# Designing a nanobody against a DUF2158 domain-containing protein

Target, a DUF2158 domain-containing protein from Eubacteriales: MKIGDKVIVKNNLREELRKLTFDETTCEAMEARFVGTTCEVFDLWKNEDGQEYATVDLCCEIPVQCLEVI

Starting nanobody, numbered sequentially along the chain: DVQLVESGGGLVQAGGSLRVSCAASGRSFSSSAMGWFRQAPGKEREFVAAIIFIDDSTYYADSVKGRFTISRDSAKNTVYLQMNSLKPEDTAVYYCAAIRLARTSEVDVEGKYDYWGQGTQVTVSS

This is the structural model for those sequences.
């Protein structure tokens, strides 16, 4: 996966966010907005814990295991 | 590099209103929340307000609730703090800050903010 890739958001998003200790309100909002949609990767980065995220718009980071390159 | 730039600070009479803004810039800037903190002379920096971007939910310190309103421009990386019914106790440097990955329980935790502005002075005279 690289910057500029088109990706689809997989239906594991809510479960993976929950494992990463996000609150249920965030998990619900992210699922509703993104699951089953196609996005473009603007950035790739890792947090302090080594979890990799793709930046897909101005407000939103998706764990890379929740994305499939198309 | 990410840059947060505050503007709109100044001198205002007690009971007055002021609006400060914070513009975020950077090649790949993204954040899930932005907030405002303030520091009066001789005091620790304290939380004022925050907004979470996925659902626009807002959070306020008790001392400003009902008087201050945080908002954002969804088309820009810009947040605003509308400050009404200002008191001399609101005199402080106001800092904009952002969290790349926000959790709701962390929006009032200074140490969880990843990016900080340089601050804008707000002075409320009696």
């Amino acid at each position: 996966m690289k910057i500029g890739d088109k990706v689809i958001v997989k239906n594991n998003l809510r479960e993976e966010l929950r494992k990463l200790t996000f609150d249920e309100t965030t998990c619900e909002a992210m699922e509703a907005r993104f699951v089953g949609t196609t996005c473009e990767v603007f950035d790739l980065w890792k947090n302090e814990d080594g979890q990799e995220y793709a930046t897909v718009d101005l407000c939103c980071e998706i764990p890379v295991q929740c994305l499939e390159v198309i | 590099d990410v840059q947060l730039v505050e503007s709109g600070g100044g001198l205002v009479q007690a009971g007055g209103s002021l609006r400060v803004s914070c513009a975020a810039s950077g090649r790949s800037f993204s954040s899930s929340a932005m907030g405002w903190f303030r520091q009066a002379p001789g005091k620790e920096r304290e939380f004022v307000a925050a907004i979470i971007f996925i659902d626009d939910s807002t959070y306020y310190a008790d001392s400003v609730k009902g008087r201050f309103t945080i908002s954002r421009d969804s088309a820009k990386n810009t947040v605003y703090l509308q400050m009404n019914s200002l008191k001399p106790e609101d005199t402080a440097v106001y800092y904009c800050a952002a969290i790349r990955l926000a959790r709701t329980s962390e929006v009032d935790v200074e140490g969880k903010y990843d990016y900080w502005g340089q601050g804008t002075q707000v002075t409320v005279s009696s």

Every structure and outcome here is a model's prediction, not a laboratory measurement.

## Candidate 1

What is the expected effect on binding of S to M at position 30 and I to Q at position 99? Binding is expected to improve.

In CDR1, the binder's S30 hydrogen-bonds to target E61 and the backbone of D57 and L58. Methionine instead rests against T55 and L58, whose nonpolar surfaces may suit it. Position 99, in CDR3, makes no lasting contact either way. Binder S32 and T104 gain contacts, while R103 loses a hydrogen bond. The swaps share the credit, and both enter the running best.

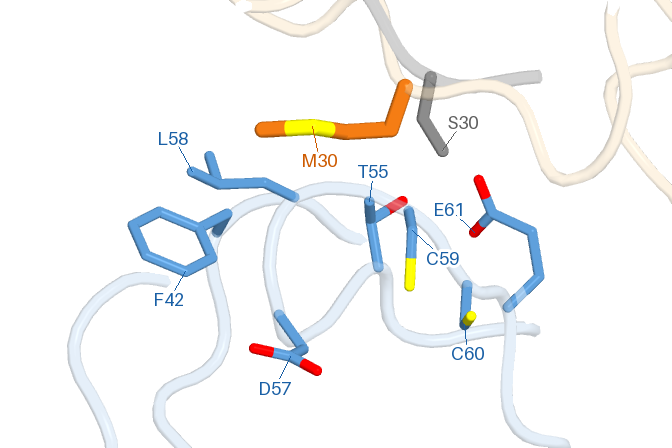
S to M at position 30 near target T55, L58 and E61, with the old side chain gray, the new one orange and target residues blue. Only one of the repeated predictions is pictured each time, with dashes for its possible hydrogen bonds; the text counts only contacts that most of the models share.

## Candidate 2

How does predicted affinity change with T to K at position 104 and V to T at position 109? It rises.

In CDR3, lysine gives up threonine's side-chain hydrogen bond to target T26 and its backbone bond to D23. It keeps the backbone bond to T26 and lies against both T25 and T26, so its long carbon chain may fit this helix well. Binder position 109 stays off the target. Both swaps carry forward.

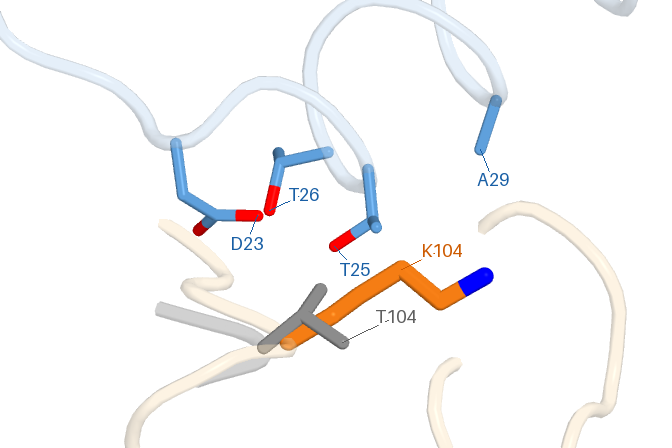
T to K at position 104, beside target D23, T25 and T26.

## Candidate 3

How do A to V at position 33 and D to G at position 108 look for binding? Very poor: predicted binding deteriorates sharply.

Neither position, in CDR1 and CDR3 respectively, holds a contact before or after. Yet the binder's F53 and I54 lose their backbone hydrogen bonds to target R33, and its M30 leaves L58, although R103 and K104 gain contacts. An indirect change in loop shape is plausible. The running best stands.

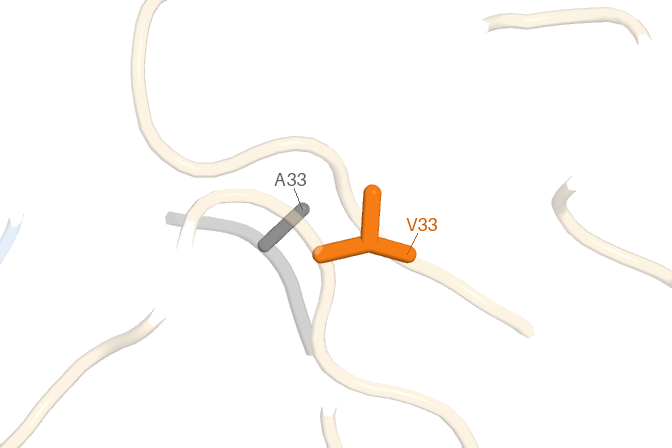
A to V at position 33, with no target residue close enough to draw.

## Candidate 4

Do S to R at position 32 and F to H at position 53 disrupt association with the target? Yes, severely, the model predicts.

The binder's S32 hydrogen-bonds to the backbone of target C59, while F53, in CDR2, sits against C59 and bonds through its backbone to R33. Neither replacement keeps a steady contact, and the nanobody docks differently. Arginine may be too bulky here, or histidine too polar. Both are dropped.

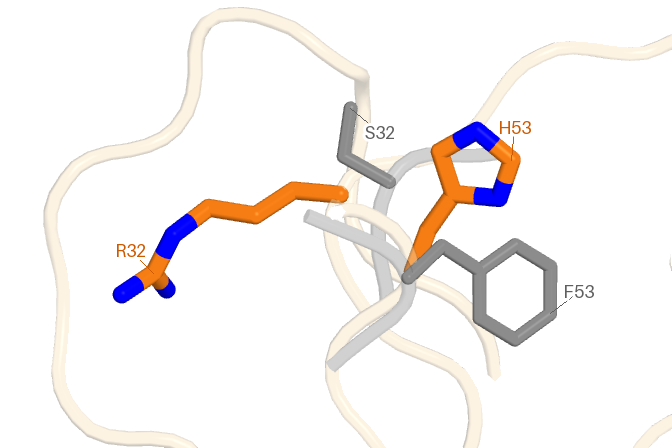
S to R at position 32 and F to H at position 53, with the old binder overlaid on the new pose and no target residue near enough to draw.

## Candidate 5

What should we expect from S to Y at position 32, L to W at position 101 and A to N at position 102? Binding is expected to diminish greatly.

In the running best, CDR3's L101 nestles among target F22, W45, Y53 and E61, A102 grazes F22 and T26, and S32 holds C59. The model cannot place this candidate reliably, so its contacts are unknown. Three larger side chains may crowd the interface. None is kept.

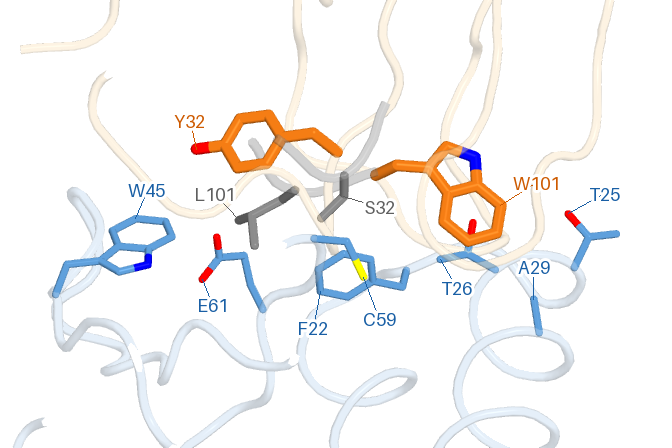
L to W at position 101 and S to Y at position 32, overlaid on the earlier pose near target F22, W45, C59 and E61.

## Candidate 6

What happens to predicted affinity with S to I at position 28 and R to N at position 100? It falls steeply.

The binder's S28 has no regular partner, but R100 forms salt bridges with target D43 and E61 and lies against W45. Asparagine has neither the charge nor the reach for that role, making it the likelier cause. No dependable pose emerges, and the running best remains.

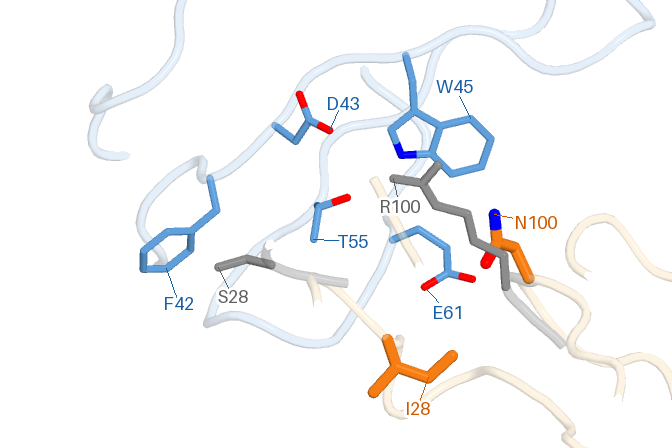
R to N at position 100 and S to I at position 28, with target F42, D43, W45 and E61.

## Candidate 7

What is the outlook for A to S at position 102 and S to N at position 105? Bleak: modelled binding is much weaker.

Binder position 102 only brushes the target with either residue. The clearer change is further along CDR3, where S105 touches and hydrogen-bonds to target D23 and asparagine does neither. This loop contact may need serine's short reach. Neither swap is retained.

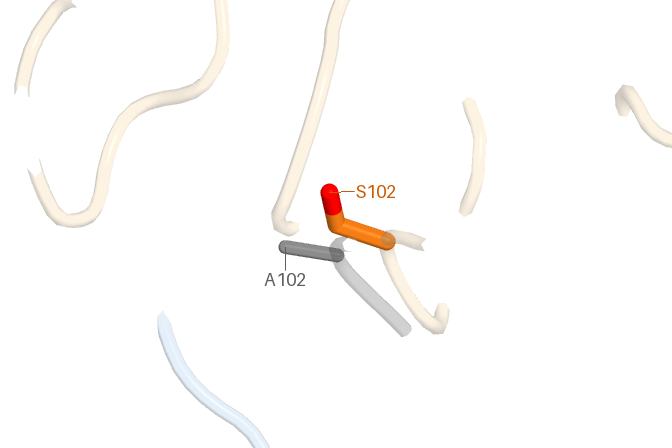
A to S at position 102, with no target residue within drawing range.

## Candidate 8

Is association disrupted by S to T at position 31 and S to T at position 32? Yes, it is predicted to suffer heavily.

Binder S31 only skims target C59, whereas T31 meets C60 and hydrogen-bonds to the backbone of E61. T32, however, loses both of serine's bonds to C59. Threonine's branching may shift CDR1 in a way the new contacts cannot repay. The running best is unchanged.

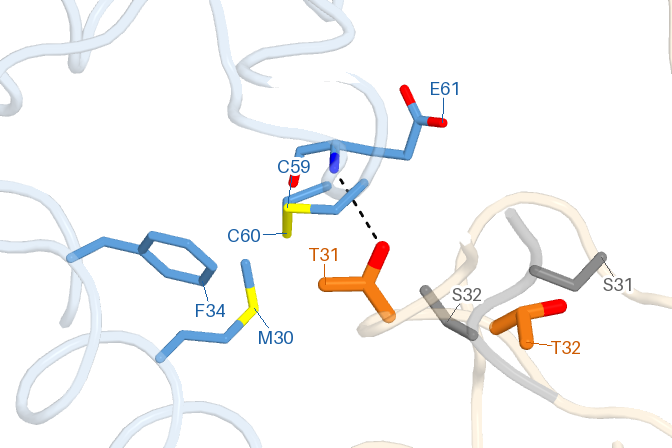
S to T at positions 31 and 32 near target C59, C60 and E61, with the old binder overlaid on the new pose.

## Candidate 9

What effect is expected from M to W at position 30 and S to K at position 105? They are expected to diminish binding.

The binder's M30 rests on target T55 and L58, but tryptophan settles elsewhere, against A29, R33 and C60. K105 loses serine's hold on D23 despite a complementary charge, and binder R103 loses its bond to the T21 backbone. Fit may matter more than charge here. Both swaps are discarded.

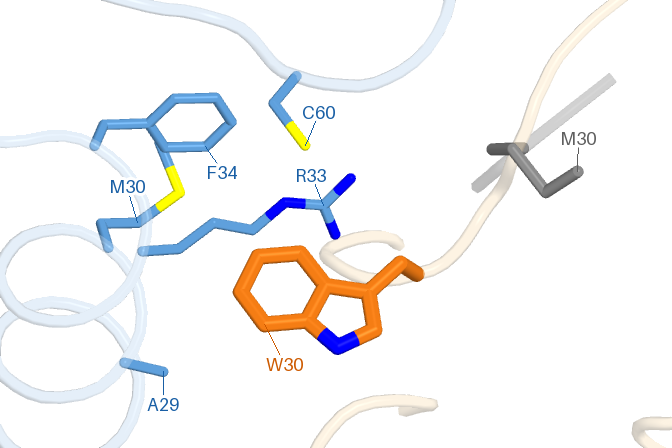
M to W at position 30 near target A29, R33 and C60, with the old binder overlaid on the new pose.

## Candidate 10

Where does predicted affinity go with I to Y at position 54 and L to G at position 101? It drops a long way.

In CDR2, tyrosine keeps isoleucine's contacts with target A29 and M30 but trades R33 for C60. G101 makes a backbone hydrogen bond to E61, yet has no side chain to fill leucine's place among F22, W45 and Y53. Binder F53 also loses its bond to R33. Either swap could be costly, and neither is kept.

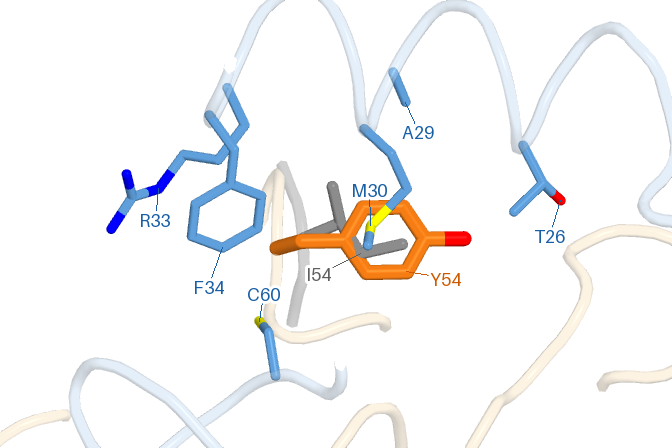
I to Y at position 54, among target A29, M30, R33 and C60.

## Candidate 11

How do S to T at position 28, A to V at position 33 and K to Y at position 112 look? Promising: predicted binding improves.

None of these binder positions, two in CDR1 and one in CDR3, steadily touches the target before or after, so contacts do not explain the gain. V33 is tolerated here, which casts suspicion on G108 in candidate 3. All three join the running best.

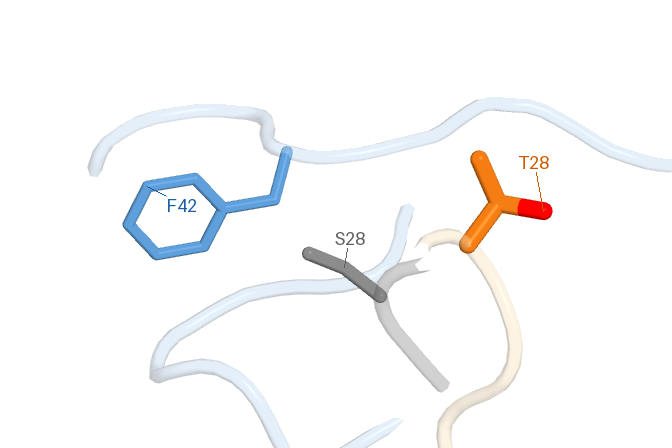
S to T at position 28, near target F42.

## Candidate 12

Do L to M at position 101 and A to I at position 102 disturb association? Yes, the predicted disruption is large.

Methionine keeps all of leucine's target partners, and isoleucine presses on T26 where alanine only grazed it. Further away, binder F53 and I54 lose their backbone bonds to target R33. Reshaping this part of CDR3 may pull CDR2 off the helix. The running best holds.

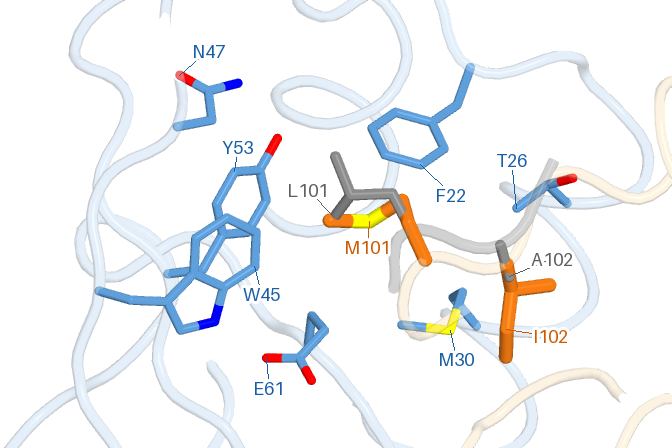
L to M at position 101 and A to I at position 102, with target F22, T26, W45, Y53 and E61.

## Candidate 13

What is the expected effect of S to L at position 31 and R to H at position 103? Binding is expected to weaken greatly.

Binder S31 has only a glancing contact with target C59, while R103, in CDR3, hydrogen-bonds to the T21 backbone and leans on F22. The shorter histidine may not span that gap, but no trustworthy pose is available to confirm it. Both swaps are left behind.

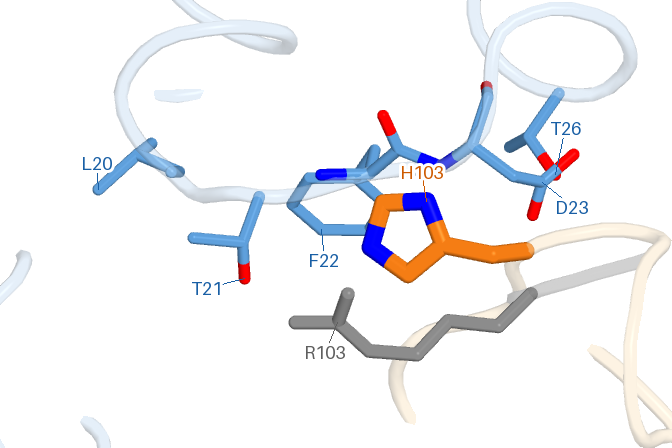
R to H at position 103, overlaid on the earlier pose beside target L20, T21 and F22.

## Candidate 14

How does predicted affinity respond to S to M at position 31 and M to R at position 34? It goes up.

In CDR1, M31 skims target C59 as serine did, and position 34 stays out of contact. Binder R103 gains a hydrogen bond to T21, while S32 loses one to C59. Any benefit appears indirect. Both swaps pass into the running best.

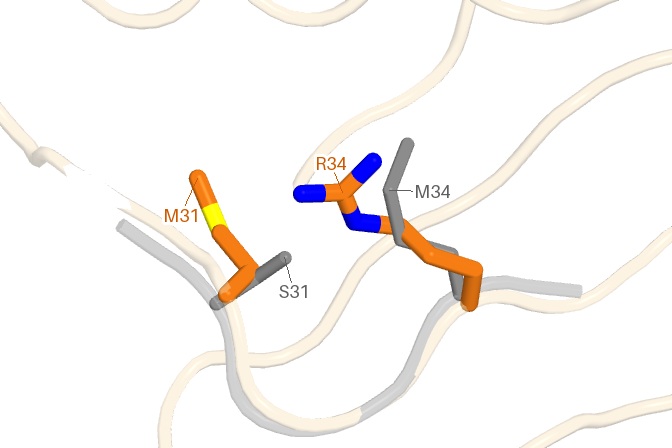
S to M at position 31 and M to R at position 34, with no target residue close enough to show.

## Candidate 15

How does binding look with F to K at position 29, S to F at position 32 and S to N at position 105? Very poor, with a large predicted decline.

Binder F29 and S32 lightly touch target L58 and C59. Their replacements find other partners: K29 meets W45, and F32 meets M30 and C60. N105 again loses D23, and binder F53 loses its bond to R33. CDR1 seems displaced, and none of the swaps is adopted.

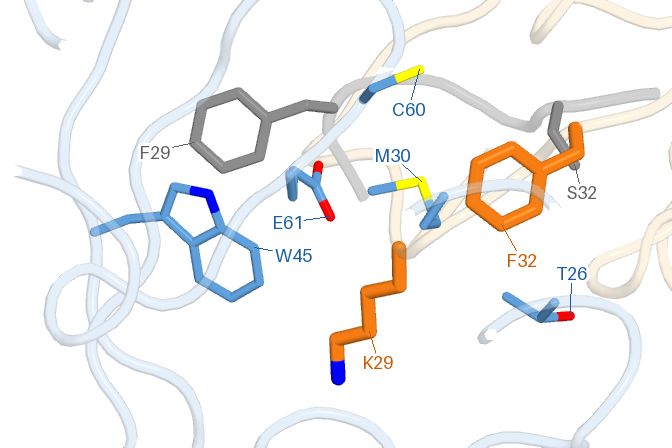
S to F at position 32 and F to K at position 29 near target M30, W45 and C60, with the old binder overlaid on the new pose.

## Candidate 16

Do F to E at position 53 and R to Y at position 103 disrupt association? Yes, badly, in the prediction.

Binder E53 keeps phenylalanine's contacts with target C59 and R33, but puts a charge against a nonpolar cysteine. Y103 still touches F22 but loses arginine's hydrogen bonds to L20 and T21. Either change could outweigh the bond that binder S32 regains with C59. The running best stays.

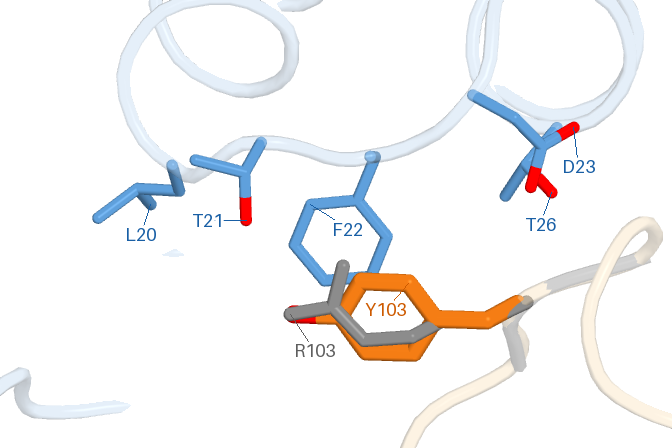
R to Y at position 103, beside target L20, T21 and F22.

## Candidate 17

What should F to E at position 53 and D to Y at position 55 do to binding? They are expected to diminish it greatly.

In CDR2, Y55 spreads over target T25, T26 and A29, where aspartate only brushed A29. E53 still touches C59, but it and binder I54 lose their bonds to R33. Binder R103 and K104 each lose a bond too, though R103 gains one to D23. The added ring may unseat its neighbours, or glutamate may again be at fault. Neither is kept.

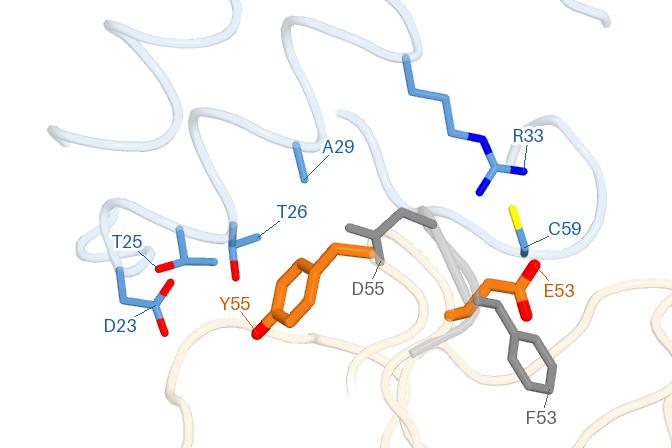
D to Y at position 55 and F to E at position 53, with target T25, T26, A29, R33 and C59.

## What this target wants

The overall best is candidate 14, which includes the swaps from candidates 1, 2 and 11. It has a confidently modelled interface and is predicted to bind far better than the starting nanobody.

Final sequence: DVQLVESGGGLVQAGGSLRVSCAASGRTFMMSVRGWFRQAPGKEREFVAAIIFIDDSTYYADSVKGRFTISRDSAKNTVYLQMNSLKPEDTAVYYCAAQRLARKSEVDTEGYYDYWGQGTQVTVSS

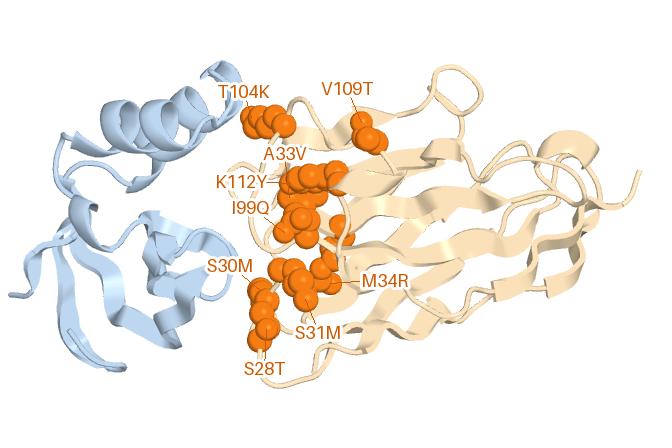
The whole final complex, with the target pale blue, the binder pale orange and side chains that differ from the start as orange spheres.

Because swaps always came in groups, single-position preferences are inferences. In the binder's CDR3, the predictions favor a long, positive R100 for target D43 and E61, and a medium-sized hydrophobic L101 among F22, W45 and Y53. They also favor a small A102, a hydrogen-bonding R103 for L20 and T21, a long K104 along T25 and T26, and a compact S105 at D23.

In CDR2, they favor nonpolar F53 against target C59 and I54 against A29 and M30, both with backbone bonds to R33. That target arginine also lies near the binder's framework R72, a possible source of repulsion. In CDR1, serine is favored at position 32, and methionine is accommodated at 30 and 31.

The predictions argue against enlarging binder positions 32, 102 or 105, making position 53 polar, or replacing the arginines at 100 and 103. Above all, they discourage buying new contacts at the cost of existing bonds to target R33, T21 and D23.